Interviewer: The target is a GST C-terminal domain-containing protein from Mesangiospermae.

Target sequence: MQKYIAEKVNPDEQYVWARNHIRKGLEALEKLLHDYAGKYATGDEVYLADCFIAPQLYGAIKRFSLDMTPYPLLSRLNEAYNQLPAFVDSAPENQPDTPV

Starting minibinder: MSEEELLEKLSSDEEIELLNKILPLVDLMEEIYIVIDEEEFESTMKQKEKSFKKLKKENNSKDLEIGYQLFLMRYKKIRKERKKRKKKKKKKK

Computed backbone of the complex, before any changes:
């Protein structure tokens, strides 16, 4: 029945459903990373976990407009990722001229 | 090769264990990618691929190459599920 509900939902209800799904994931991820994070998700260097986490944070904030207030650790990680060219340059809105 | 077999090739047992905890949570959040429209899905996957490629190129790391292969497997799996749902949606009528 869950798959039927997802397929029958109009765009507004699908958006609410998606935001709730993402919130569940963010809540669990916030708790998990409390024991591992340094500057980034698994320490002080960008690694594999960050590659999977950074795009999820971008989606949550930019595509689904989620309030990140409940997730202070993930918010800090997102700010750190926003200083990294690999994550910044891949975003659609960051395709401007060559920086000086 | 399976995702588990690919993960076991990583250089650190701690990273294998952590990714096994993180990836199910990423899966939960990525369930929305099965149902969003095609343009949003492709834009999201291209963004993820670009960031992975850039990190892989900049770091010259075996582990990041393994991670990129894992990303490709997961993207392919999601695309396959999208096709199945489109077929099922047509049959519900």
């Amino acid at each position: 029945m869950q798959k039927y509900i997802a397929e029958k939902v109009n765009p507004d209800e699908q958006y609410v459903w998606a935001r709730n799904h993402i919130r569940k994931g963010l809540e669990a991820l916030e708790k998990l990373l409390h024991d591992y994070a340094g500057k980034y998700a698994t320490g002080d260097e960008v690694y594999l976990a960050d590659c999977f986490i950074a795009p999820q944070l971008y989606g949550a904030i930019k595509r689904f407009s989620l309030d990140m207030t409940p997730y202070p650790l993930l918010s800090r990680l997102n700010e750190a990722y926003n200083q990294l060219p690999a994550f910044v340059d891949s975003a659609p809105e960051n395709q401007p001229d060559t920086p000086v | 090769m399976s995702e588990e077999e690919l993960l076991e090739k990583l250089s650190s047992d701690e990273e294998i264990e952590l990714l096994n905890k993180i990836l199910p949570l990423v899966d939960l959040m990525e369930e929305i990618y099965i149902v969003i429209d095609e343009e949003e899905f492709e834009s999201t996957m291209k963004q993820k691929e670009k960031s992975f490629k850039k990190l892989k190129k900049e770091n010259n790391s075996k582990d990041l190459e393994i991670g990129y292969q894992l990303f490709l497997m997961r993207y392919k799996k999601i695309r396959k599920e999208r096709k199945k749902r489109k077929k099922k949606k047509k049959k519900k009528k």

Designer: All structures and effects here are predicted rather than measured, so real binding may differ.

Interviewer: What does Y33I/D63L do to the binder? Y33 grazes target Q56, and D63 hydrogen-bonds to target Y47.

Designer: Predicted affinity falls. I33 meets target F64 and L63 lies against Y47 and L48, but leucine cannot keep the hydrogen bond, which may be the cost.

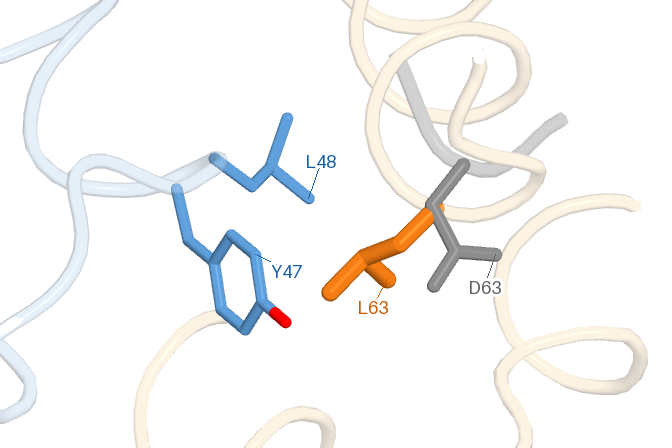
D63L near target Y47 and L48, with the old side chain gray, the new one orange and target residues blue. The close-ups each come from a single predicted structure, whose polar contacts are dashed; only those that persist from model to model count as bonds in the text.

Interviewer: And E15D/L28M/F71K? E15 rests on target Y47, L28 on target H21 and K24, and F71 skims target F52.

Designer: The calculation disfavors it. D15 and M28 only brush the target and K71 has no stable contact, suggesting a looser fit.

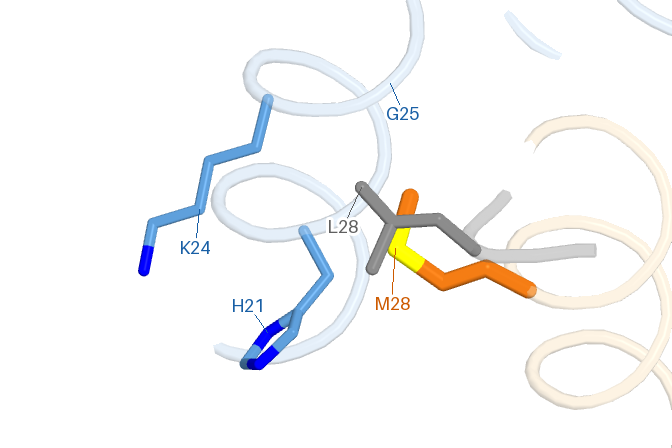
L28M beside target H21, K24 and G25.

Interviewer: How about E15R/K50R, where E15 touches target Y47 and K50 target S90?

Designer: Predicted affinity rises, and this becomes the template. R15 lies against target T42 and Y47 and forms a salt bridge with E45. R50 hydrogen-bonds to target Q95 and the S90 backbone. Arginine's reach and multiple donors probably suit both sites.

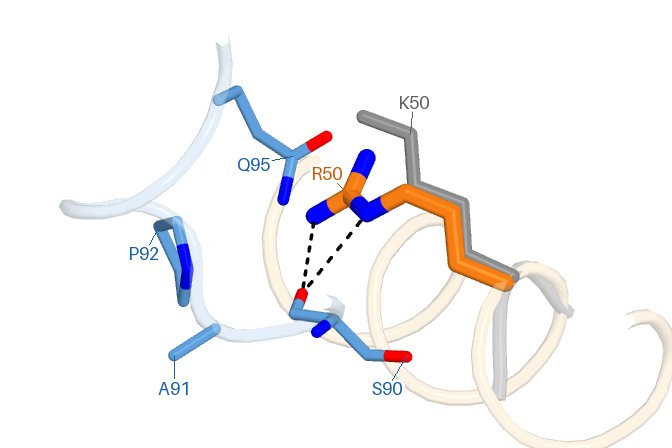
K50R beside target S90, P92 and Q95.

Interviewer: What about I16M/T44A? I16 contacts target Y47 and L48, and T44 hydrogen-bonds to target R63.

Designer: Predicted affinity holds about level, so the template stays. Neither replacement keeps a stable contact, suggesting those interactions are dispensable.

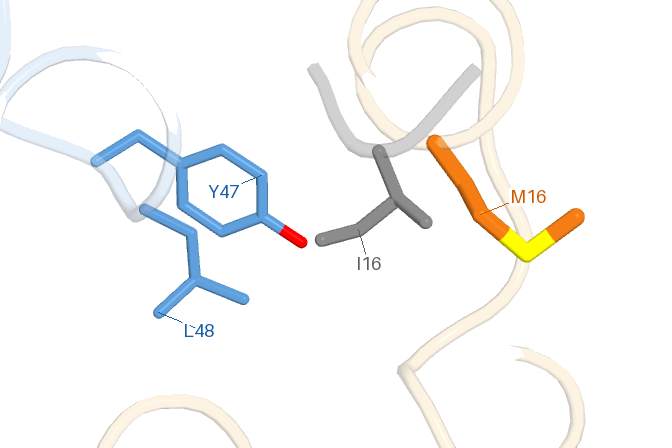
I16M near target Y47 and L48.

Interviewer: E30S/D63V changes hydrogen-bond partners of target Q56 and Y47, respectively. What happens?

Designer: It is predicted to weaken binding. Both bonds vanish and the binder shifts, though V63 still touches Y47. Both hydrophobic swaps at 63 appear in disfavored designs, hinting that its bond matters.

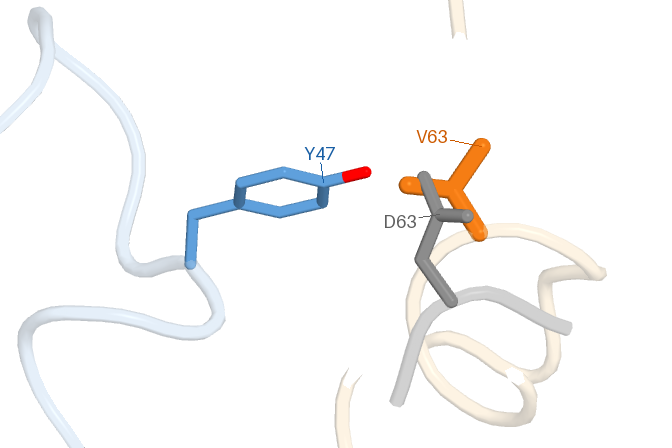
D63V beside target Y47.

Interviewer: And E30Q/R50Y? E30 bonds to target Q56, and R50 to target S90 and Q95.

Designer: Predicted affinity is lower. Q30 keeps its bond, while Y50 leans on target D89 and S90 without arginine's hydrogen bonds, the likelier loss.

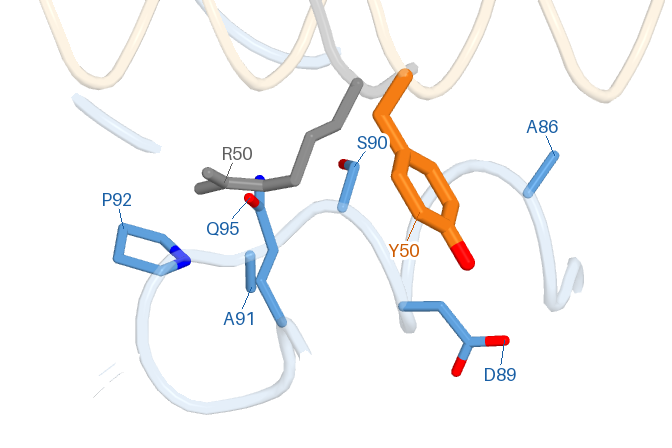
R50Y near target D89, S90 and Q95.

Interviewer: How does E40A/L55W fare? In helix 3, E40 grazes target R63, and L55 sits among target V46, C51, A86 and F87.

Designer: The calculation favors it, making it the template. A40 settles against target R63 and F64. W55 keeps leucine's partners and adds target L84, plausibly filling that hydrophobic pocket better. Binder Y33 also gains a hydrogen bond to the target's Q56 backbone.

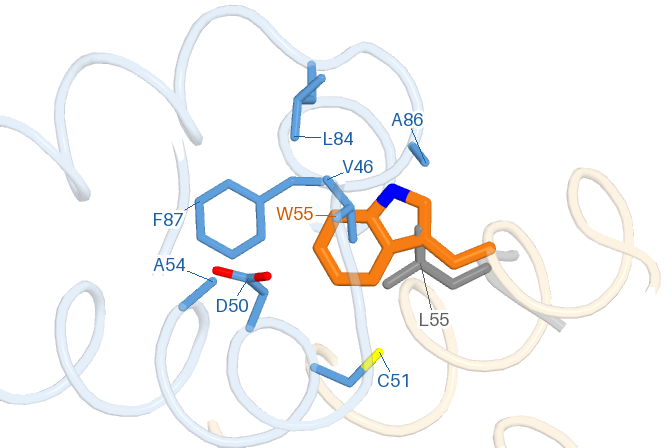
L55W among target V46, C51, L84, A86 and F87.

Interviewer: What about E30H/E39M/R50Q? E30 now skims target Q56, E39 forms a salt bridge with target R63, and R50 bonds to target S90 and Q95.

Designer: Predicted affinity falls sharply. All three replacements make only glancing contact. Losing the salt bridge and R50's bonds together probably explains it.

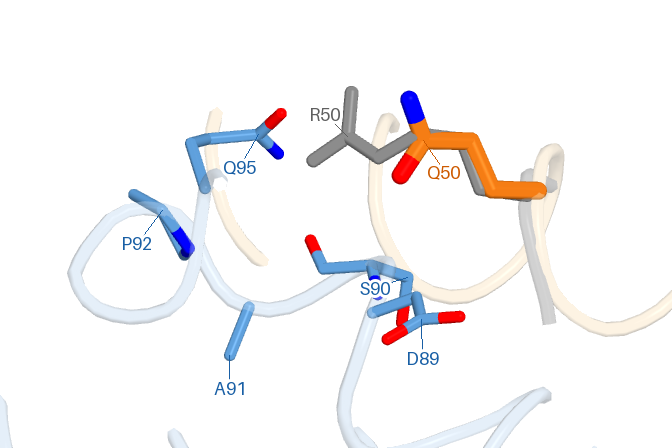
R50Q near target D89, S90 and Q95.

Interviewer: And R15Q/I16K/A40Y? R15 touches target T42 and Y47, I16 target Y47, and A40 target R63 and F64.

Designer: This design is disfavored by the calculation. Q15 hydrogen-bonds to T42, but K16 loses steady contact and Y40 trades F64 for target G59. Tyrosine may crowd binder Y33, which loses some packing.

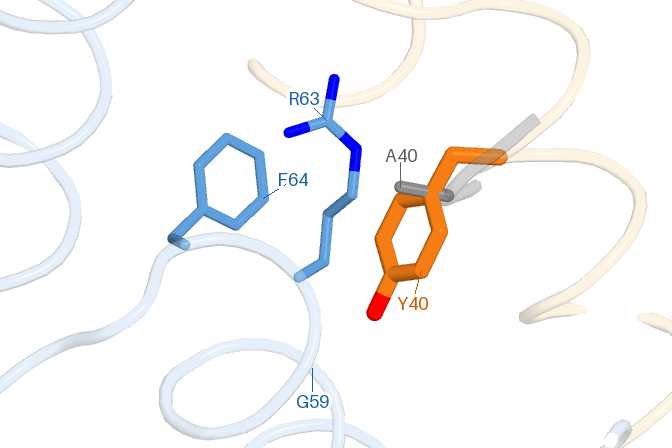
A40Y beside target G59, R63 and F64.

Interviewer: What does E14P/I22V do? E14 brushes target Y36, and binder I22 nestles against target L29, A49 and I53.

Designer: Predicted affinity hardly moves, and the template stays. P14 remains peripheral. V22 loses A49 but keeps the others, so a smaller hydrophobic residue seems adequate.

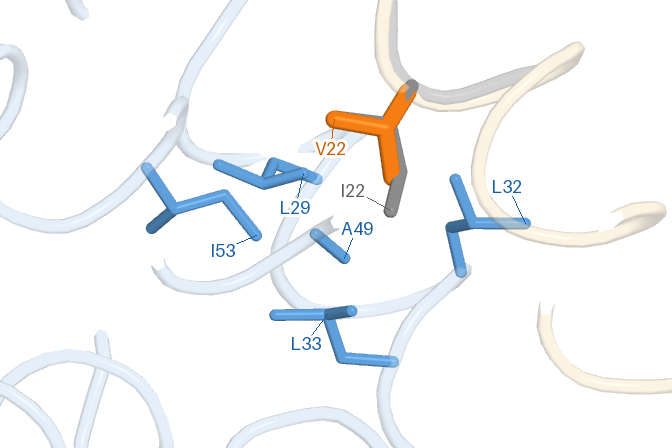
I22V among target L29, A49 and I53.

Interviewer: And L19M/K54I, with L19 on target L48 and F52, and K54 on target A86?

Designer: The calculation finds little difference, so neither is kept. M19 adds target A49 and I54 still meets A86, apparently preserving similar nonpolar packing.

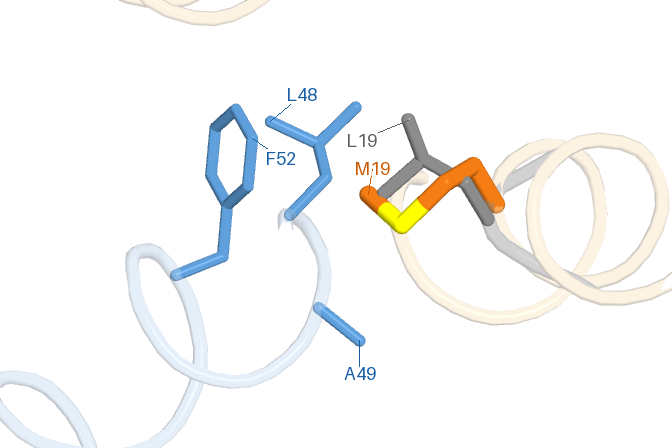
L19M beside target L48, A49 and F52.

Interviewer: What about R15F/W55R? R15 lies on target T42 and Y47, and W55 fills the pocket by target F87.

Designer: Predicted affinity is lower. F15 keeps only Y47. R55 bonds to the target's V46 backbone but loses L84, A86 and F87; a charge probably suits this hydrophobic pocket poorly.

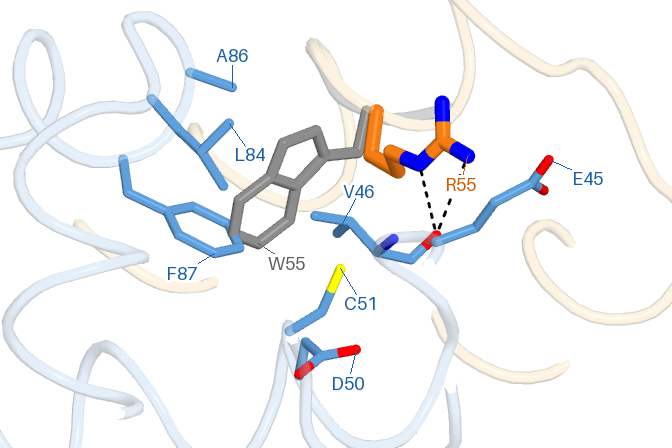
W55R near target V46, C51, L84 and F87.

Interviewer: And I16L/Y33F/F52E? I16 touches target Y47. Y33 contacts target I22, G59 and F64 and bonds to the Q56 and A60 backbones. Binder F52 meets target L48, C51 and F52.

Designer: It is predicted to weaken binding greatly. L16 and F33 keep their packing, but phenylalanine lacks the hydroxyl for those bonds. E52 retains only C51 and brings charge to a hydrophobic patch. Either change could be responsible.

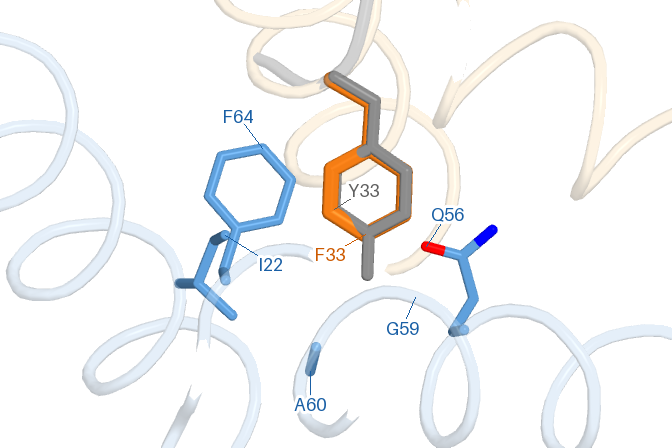
Y33F among target I22, Q56, G59, A60 and F64.

Interviewer: How about I22T/V26T/D37K? Binder I22 touches target L29, A49 and I53, and V26 target Q56. D37, in a loop, hydrogen-bonds to target Y15 and pairs with target R63.

Designer: The calculation strongly disfavors it and cannot place the binder reliably, so the new contacts are unknown. Threonine may be too polar for these sites, and lysine may repel R63.

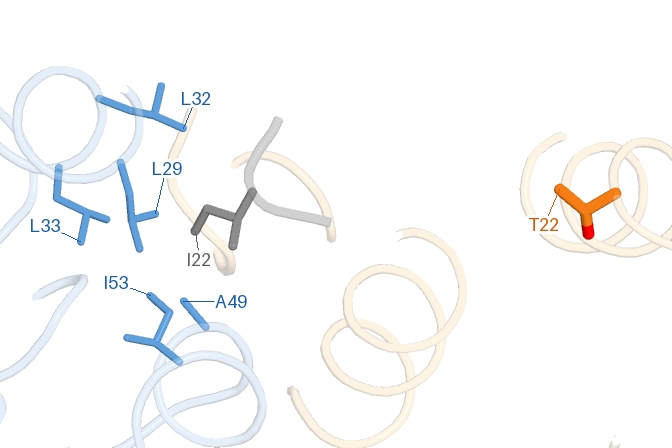
I22T, overlaid on the template's pose, near target L29, A49 and I53.

Interviewer: What about E30D/I32V/D37E? E30 grazes target Q56, I32 contacts target W17, A18, H21 and I22, and D37 holds target Y15 and R63.

Designer: Predicted affinity falls steeply. D30 and V32 keep the same partners, but E37 loses its hydrogen bond and salt bridge. Since the charge is unchanged, aspartate's shorter length may matter.

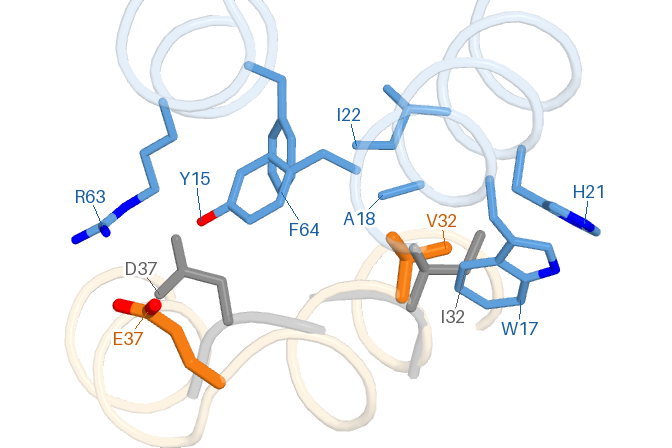
I32V and D37E near target Y15, W17, H21 and R63.

Interviewer: And L18F/M29Q/E30S? In helix 2, L18 touches target L32 and Y36, M29 target L26 and Q56, and E30 skims Q56.

Designer: It is predicted to strengthen binding and becomes the template. F18 adds target L33, T42 and A49. Q29 hydrogen-bonds to the target's Q56 backbone, and S30 also bonds to Q56. Broader packing and new bonds may both help, though E30S was disfavored alongside D63V, so its own contribution is unclear.

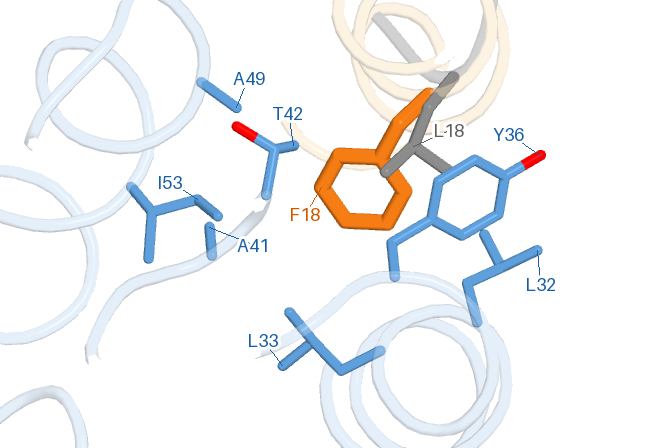
L18F among target L32, L33, Y36, T42 and A49.

Interviewer: Which design is best overall?

Designer: That one, carrying E15R/L18F/M29Q/E30S/E40A/K50R/L55W. Its predicted affinity is far higher than the starting design's, and its interface is modelled confidently.

Final sequence: MSEEELLEKLSSDERIEFLNKILPLVDLQSEIYIVIDEEAFESTMKQKERSFKKWKKENNSKDLEIGYQLFLMRYKKIRKERKKRKKKKKKKK

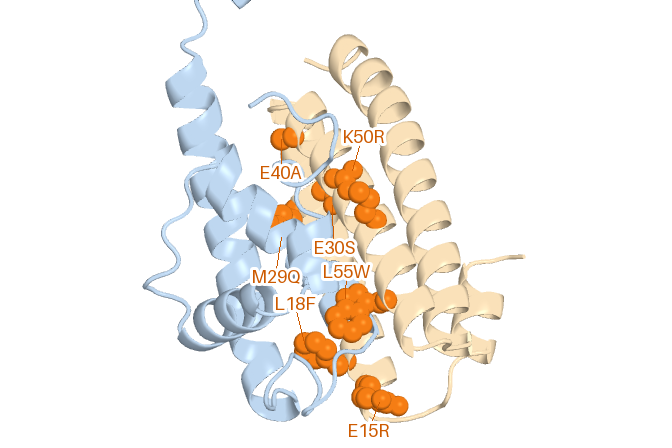
The final complex, with the target pale blue, the binder pale orange and side chains that differ from the start as orange spheres.

Interviewer: What does this target want from a binder?

Designer: The swaps came in groups, so individual preferences are inferred. The predictions favor hydrophobic packing from helices 2 and 3: binder F18 near target Y36, isoleucine or valine at 22 against target L29, binder F52 against target C51 and F52, and W55 beside target F87. Alanine suits binder position 40.

They also favor well-placed polar groups: binder Y33 and Q29 at the target's Q56 backbone, D37 at target Y15 and R63, R50 at target S90 and Q95, and R15 and D63 by target Y47.

The predictions argue against charge at binder positions 52 and 55, removing Y33's hydroxyl, replacing R50 or D63, and lengthening or reversing the charge of D37.